Researcher: The target is large ribosomal subunit protein bL21, with this sequence: MYAVIKTGGKQYKVSEGDLVKIEKIEGAVGDTIELDEVLMVGGEEVKIGTPLLPGAKVTARIVQQGKDKKVLVFHSKRRKGYRKTYGHRQPITRLQITGIEA

The starting design is an 84-residue minibinder: GNEIERLLDELEEAAGDFERSKRLFRRLLNAAKGVSRENRRQVKKVLETDDEEVFWPLATFFEEILGGDKRVRRYLERVIEAYQ

Predicted structure:
């Protein structure tokens, strides 16, 4: 069983037990959260929203709050020469998916 | 039956083309076997939606029922890049 969720304006395919990086959300490491913007739950029977499934939710635990690996930004073309190698990392929250309810 | 194969070969080129994607997914749904009557009804209703957010779930559905076909995965990857 899997779900497609929306959080931070982005969509993620998740299954129970997955470790998923998402756009940063509020919360402390160790917190359990519910993600209720669910677009789809798949399995023996599929349920697809238009676009959201009412009543569906994904539970997860925050395991990390921080920044992701550096993302190359096209602005380097405007500034030739030296730039720092530890530049702009994207803010992320890492979740462990603990359950999918449809 | 090679209808599904023909449609899958065209699918990757339809990424980002809303109208063409809808036509291809409709044809894929009609050609697909082993899809329950209820699931067909849900997918058909979703295909009438003008919200581009539904194309990720739709591609995910077809990837699952078509055994993880790489052409559907490539379509999904292009949709993700175009809209996220």
């Amino acid at each position: 069983m899997y779900a497609v969720i929306k959080t931070g304006g982005k969509q993620y395919k998740v299954s129970e037990g997955d470790l998923v990086k998402i756009e940063k959300i509020e919360g402390a490491v160790g917190d359990t959260i519910e993600l209720d913007e669910v677009l789809m739950v798949g399995g023996e029977e599929v349920k697809i929203g238009t676009p959201l499934l009412p009543g569906a939710k994904v539970t997860a635990r925050i395991v990390q709050q921080g920044k992701d690996k550096k993302v190359l930004v096209f602005h380097s073309k405007r500034r030739k020469g030296y730039r720092k190698t530890y530049g702009h990392r994207q803010p992320i929250t890492r979740l462990q998916i603990t359950g999918i309810e449809a | 039956g090679n209808e599904i194969e023909r449609l899958l070969d065209e699918l990757e080129e339809a990424a980002g083309d809303f109208e063409r994607s809808k036509r291809l997914f409709r044809r894929l749904l009609n050609a697909a076997k082993g899809v329950s009557r209820e699931n067909r009804r849900q997918v058909k209703k979703v295909l009438e939606t003008d919200d581009e957010e539904v194309f990720w779930p739709l591609a995910t559905f077809f990837e699952e029922i078509l055994g993880g076909d790489k052409r559907v995965r490539r379509y999904l990857e292009r949709v993700i890049e175009a809209y996220q």

How does it sit on the target?

Modeller: All the structures and binding changes here are computational predictions, not observations. The binder lays helices 3 and 4 against the target's strands and neighbouring loops. From helix 3, Asn39 rests against target Val46, Gln42 hydrogen-bonds to the backbone of target Val46 and Ile48, and the binder's own Val46 meets target Ile48.

Along helix 4, Val54 touches target Pro51, Trp56 lies against target Gln11, and Pro57 against target Leu39 and Ile48. Binder Thr60 covers target Val4 and Met40, and Phe61 meets target Val46. Binder Glu53 and Glu64 form salt bridges with target Lys6 and Lys13 respectively, and Glu64 also leans on target Tyr2.

Researcher: With that as the parent sequence, what does V46M in helix 3 do?

Modeller: It is predicted to destabilize the complex. The binder's valine sits against target Ile48, whereas the methionine variant has no reliable placement. A longer, more flexible side chain may fit poorly here, but there are no new contacts to confirm that.

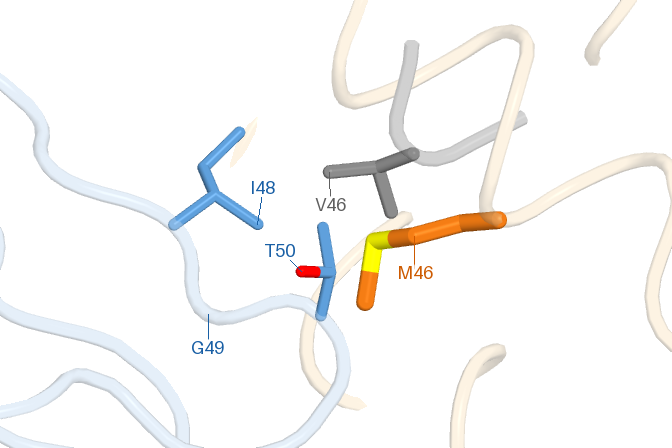
V46M near target Ile48, Gly49 and Thr50, with the old side chain gray, the new one orange and target residues blue. Dashes in these pictures mark polar contacts in a single prediction; the text counts only contacts that most of the models share.

Researcher: What about Q84G, at the binder's C-terminus?

Modeller: Predicted stability is essentially unchanged. The glutamine only grazes target Lys10 and glycine makes no lasting contact, so this loop position seems to contribute little. The parent sequence stays as it is.

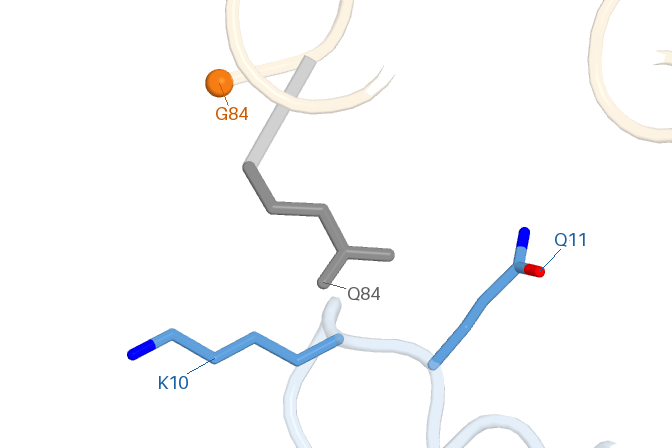
Q84G beside target Lys10 and Gln11.

Researcher: And P57M+F61M, both in helix 4?

Modeller: This pair is predicted to destabilize the complex. In the parent sequence, the proline and phenylalanine rings cover a hydrophobic patch of target Leu39, Val46 and Ile48. With methionines, the binder's position becomes uncertain. Shape may matter as well as hydrophobicity, though neither swap can be blamed alone.

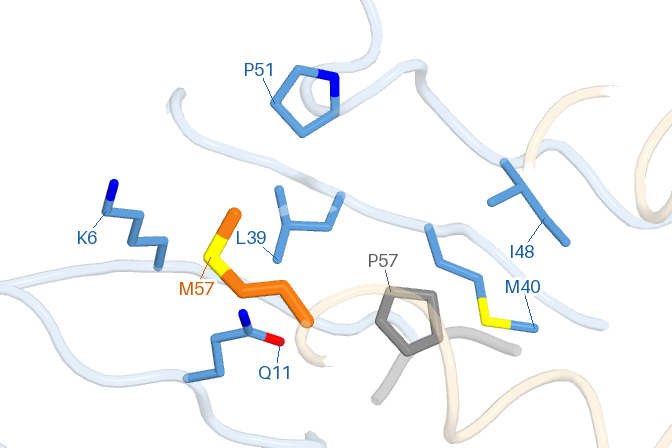
P57M, with the variant laid onto the parent's pose, among target Lys6, Gln11, Leu39, Met40, Ile48 and Pro51.

Researcher: How does Q42H+P57I fare?

Modeller: The prediction is a less stable complex. The variant replaces both the amide that bonds to the target backbone and the proline against target Leu39 and Ile48. No trustworthy arrangement emerges, so either change could be responsible.

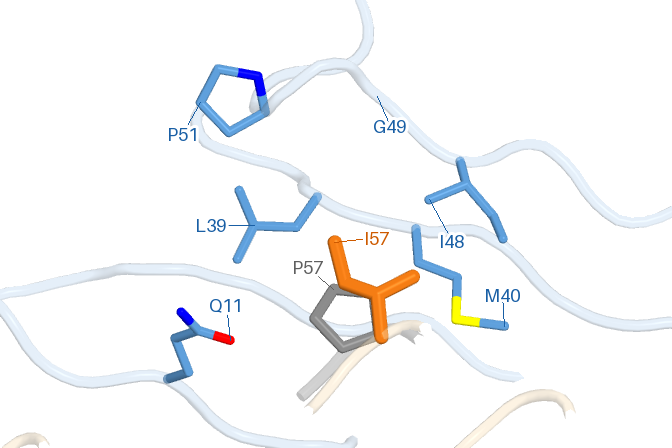
P57I, with the variant overlaid on the parent's pose, near target Leu39, Met40 and Ile48.

Researcher: What if the pairing is P57I+F61L?

Modeller: That too is predicted to destabilize the complex. Branched aliphatic side chains replace the rings facing target Leu39, Val46 and Ile48, and the binder cannot be placed with confidence. Losing binder Pro57 is common to these paired variants, which is suggestive but does not isolate it.

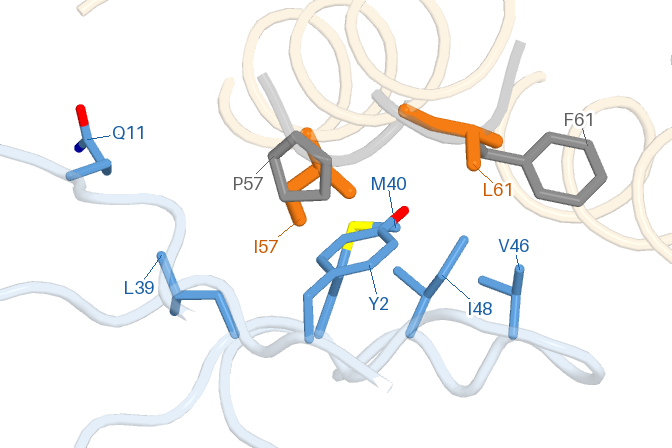
P57I+F61L with target residues including Leu39, Met40, Val46 and Ile48.

Researcher: What happens with Q42N+E64H?

Modeller: It is predicted to stabilize the complex greatly, and becomes the parent sequence. Binder Asn42, shorter than glutamine, keeps the backbone hydrogen bond to target Ile48, gives up the one to target Val46, and nestles against target Ile48 and Thr50. Binder His64 trades the salt bridge for hydrogen bonds to target Tyr2 and the Gly43 backbone, and lies against target Gly42, Gly43 and Val46. Glycines leave the backbone exposed, which plausibly suits a flat, polar ring.

The whole binder also shifts. Its Asn39 gains a backbone hydrogen bond to target Ile48, and both Asn39 and Val43 settle against that residue. Binder Val46 leaves target Ile48, and binder Val54 leaves target Pro51. The credit belongs to the pair.

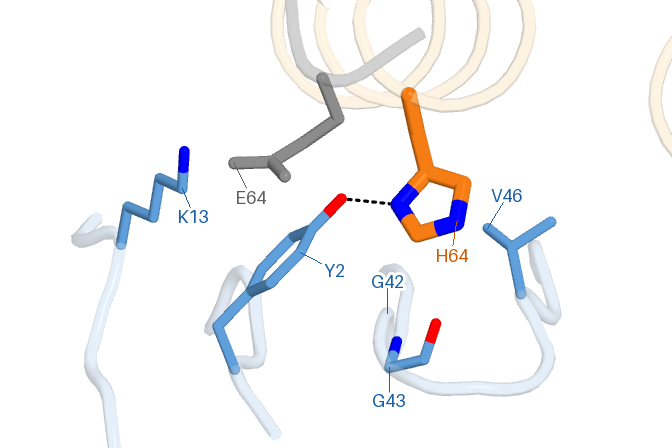
E64H among target Tyr2, Lys13, Gly42, Gly43 and Val46.

Researcher: From that parent sequence, what does N42T+V43L do?

Modeller: A large destabilization is predicted. Binder Asn42 and Val43 both hold target Ile48, and without them the docking is uncertain. Threonine may be too short to reach the target backbone, or leucine may crowd the site.

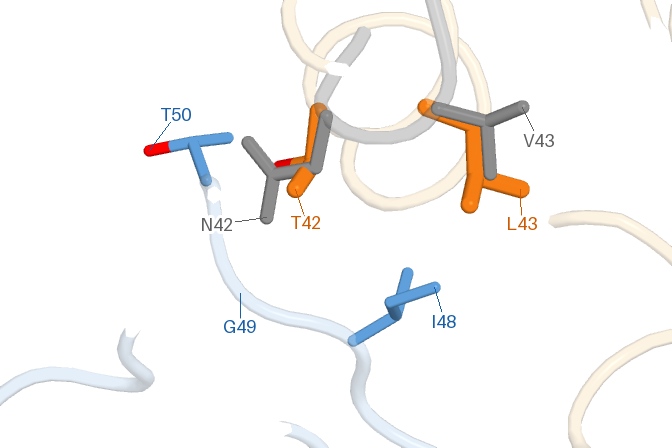
N42T+V43L, with the variant laid onto the parent's pose, beside target Ile48, Gly49 and Thr50.

Researcher: And H64R alone?

Modeller: Arginine is predicted to destabilize the complex sharply. It retains the backbone hydrogen bond to target Gly43 and the contact with target Val46, but loses the bond to target Tyr2 and the close fit against the glycines. This single swap suggests that histidine's compact ring supplies something a long hydrogen-bond donor does not.

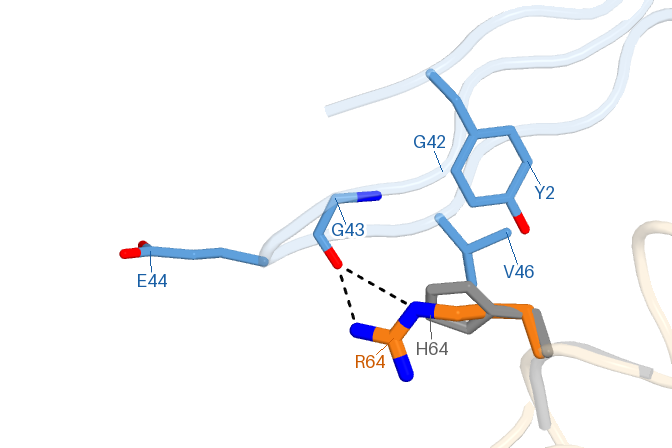
H64R with target Tyr2, Gly42, Gly43, Glu44 and Val46.

Researcher: What comes of K33P+P57T?

Modeller: The variant is predicted to destabilize the complex. Binder position 33, in a loop, has no persistent target contact with either residue. Binder Thr57 touches target Met40 and Ile48, where proline touches target Leu39. Meanwhile binder Phe61 gains target Met40, and binder Thr60 loses target Val4. This rearranged packing may be poorer, though a new proline could also strain the loop.

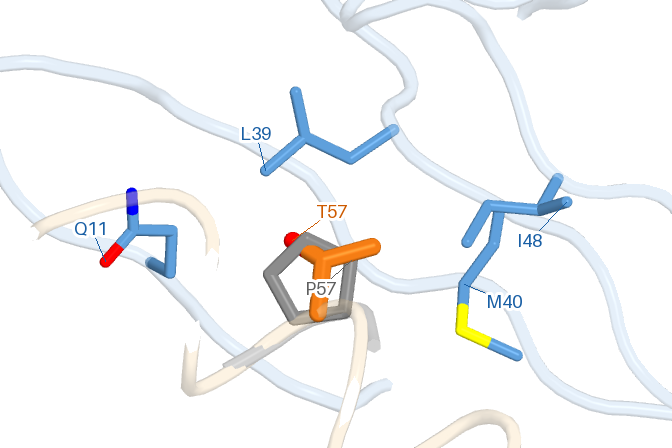
P57T near target Gln11, Leu39, Met40 and Ile48.

Researcher: How about L58I+Y75K, in helices 4 and 5?

Modeller: Together they are predicted to stabilize the complex, and both are carried forward. Binder residue 58 only brushes target Ile48 before and after, and residue 75 has no stable contact, so their own contacts do not explain the result. Elsewhere, binder Trp56 gains target Lys13, Pro57 gains target Gln11 and Phe61 gains target Met40, while Thr60 loses target Tyr2 and Val4. An indirect adjustment of helix 4 is possible.

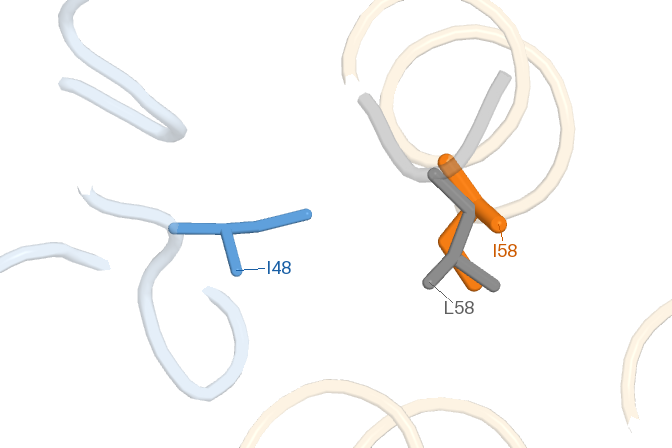
L58I beside target Ile48.

Researcher: Back in helix 3, what does N42M+V46I give?

Modeller: It is predicted to destabilize the complex severely. Binder Met42 still touches target Thr50, but has no side-chain amide to bond to the target Ile48 backbone. Binder Asn39 also loses its hold on Ile48, and binder Ile65 parts from target Val46. Binder Ile46 reaches target Pro51 as well as Thr50, but that apparently cannot make up for the lost hydrogen bonds and packing.

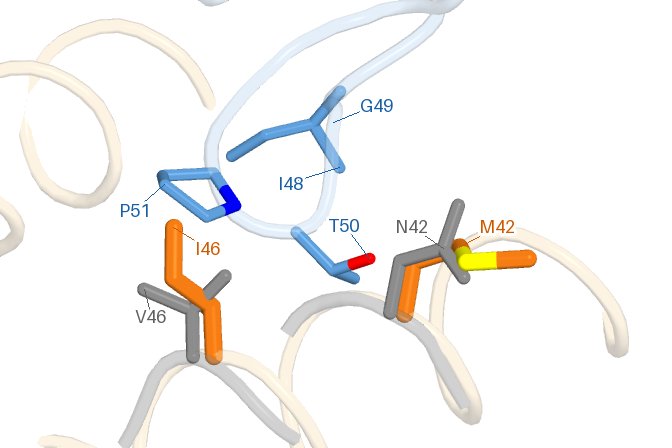
N42M+V46I alongside target Ile48, Gly49, Thr50 and Pro51.

Researcher: And T60I, in helix 4?

Modeller: This swap is predicted to stabilize the complex, and it joins the parent sequence. Threonine touches only target Met40, while isoleucine also reaches target Tyr2, Val4 and Lys13. Both are beta-branched, but isoleucine has an ethyl group in place of the hydroxyl. That probably suits a largely nonpolar surface, to which even lysine can contribute its hydrocarbon stem.

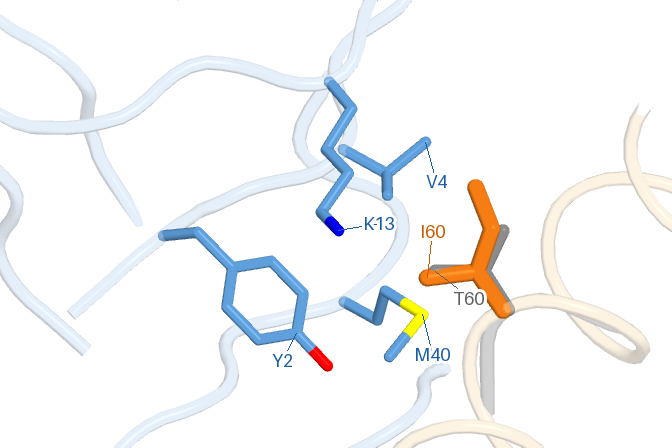
T60I among target Tyr2, Val4, Lys13 and Met40.

Researcher: What is the effect of N39R+E53K?

Modeller: Destabilization is predicted. Binder Asn39 bonds to the backbone of target Val46 and Ile48, whereas arginine merely rests against target Val46. Binder Lys53 keeps its backbone hydrogen bond to target Gln11 and adds a bond to the target Gly9 backbone, but the charge reversal removes the salt bridge with target Lys6. Binder Ile65 also loses target Val46. Either swap could account for the cost.

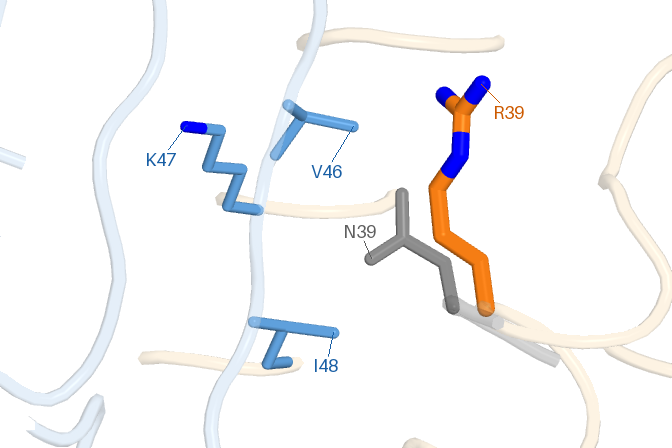
N39R near target Val46, Lys47 and Ile48.

Researcher: And N39A+V46Y?

Modeller: These swaps are also predicted to destabilize the complex. Binder Ala39 lacks asparagine's hydrogen bonds to the target backbone and scarcely reaches target Ile48. Binder Tyr46 lies against target Ile48 and Pro51, instead of Thr50. The missing amide is a plausible cause, but the bulky tyrosine may contribute.

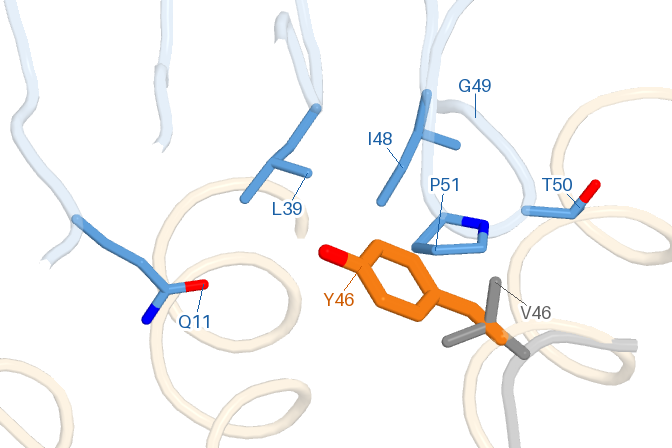
V46Y with target residues including Ile48, Gly49, Thr50 and Pro51.

Researcher: What does P57E do by itself?

Modeller: It is predicted to destabilize the complex strongly. Proline is tucked against target Val4, Gln11 and Leu39, while glutamate finds no steady partner. Binder Asn39 also stops packing against target Ile48, and binder Trp56 against target Lys13. Burying a charge on this mostly hydrophobic patch is likely to be costly.

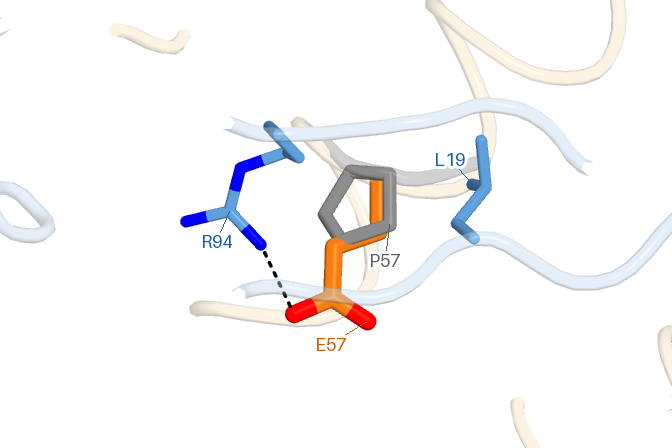
P57E, with the parent binder laid onto the variant's pose, near target Leu19 and Arg94.

Researcher: How does I60A+I65E compare with the parent sequence?

Modeller: The complex is predicted to be far less stable. Binder Ala60 only skims target Tyr2 and Met40 and no longer reaches Val4 or Lys13. Binder Glu65 still meets target Val46, but puts a charge beside a nonpolar group. Nearby on helix 4, Trp56 loses target Lys13 and Pro57 loses target Val4. Reduced hydrophobic cover is a likely reason, though the swaps' shares cannot be separated.

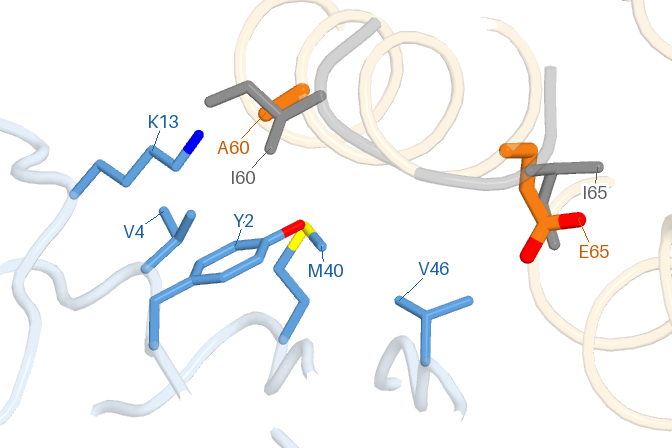
I60A+I65E with target Tyr2, Val4, Lys13, Met40 and Val46.

Researcher: Which design is best overall?

Modeller: The one carrying Q42N+L58I+T60I+E64H+Y75K. It is predicted to form a far more stable complex than the start, with a confidently modelled interface. Its sequence is: GNEIERLLDELEEAAGDFERSKRLFRRLLNAAKGVSRENRRNVKKVLETDDEEVFWPIAIFFEHILGGDKRVRRKLERVIEAYQ

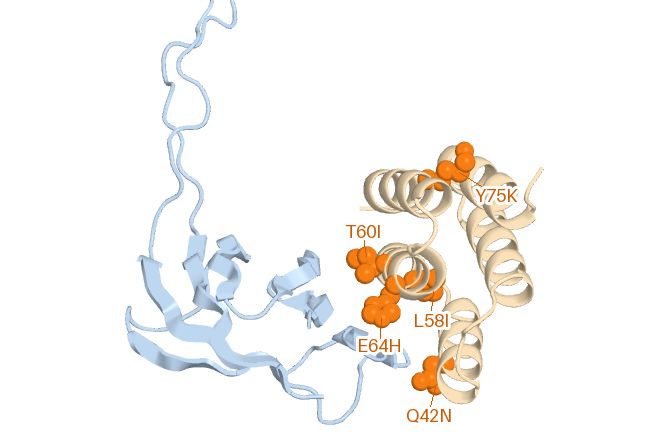
The whole final complex, with the target pale blue, the binder pale orange and side chains that differ from the start as orange spheres.

Researcher: So what does this target want from a binder?

Modeller: On helix 3, the predictions favor short amides, Asn39 and Asn42, that bond to the target's strand backbone around Val46 and Ile48, with binder Val43 packed alongside. On helix 4, they favor a hydrophobic face of compact Pro57, branched Ile60 and Ile65, and aromatic Trp56 and Phe61, which covers target Tyr2, Val4, Leu39, Met40, Val46 and Ile48. Polar groups flank that face: binder His64 fits target Tyr2 and the glycine loop, while binder Glu53 and Glu63 pair with target Lys6 and Lys13.

The clearest things to avoid are glutamate at binder position 57, arginine at 64 and, in the starting pose, methionine at 46. Paired swaps also argue, less directly, against replacing either asparagine, shrinking residue 60, making residue 65 acidic or reversing the charge at 53. Extra hydrophobic bulk is favored where it fits, as at position 60, and not at the expense of Pro57 or the hydrogen bonds to the target backbone.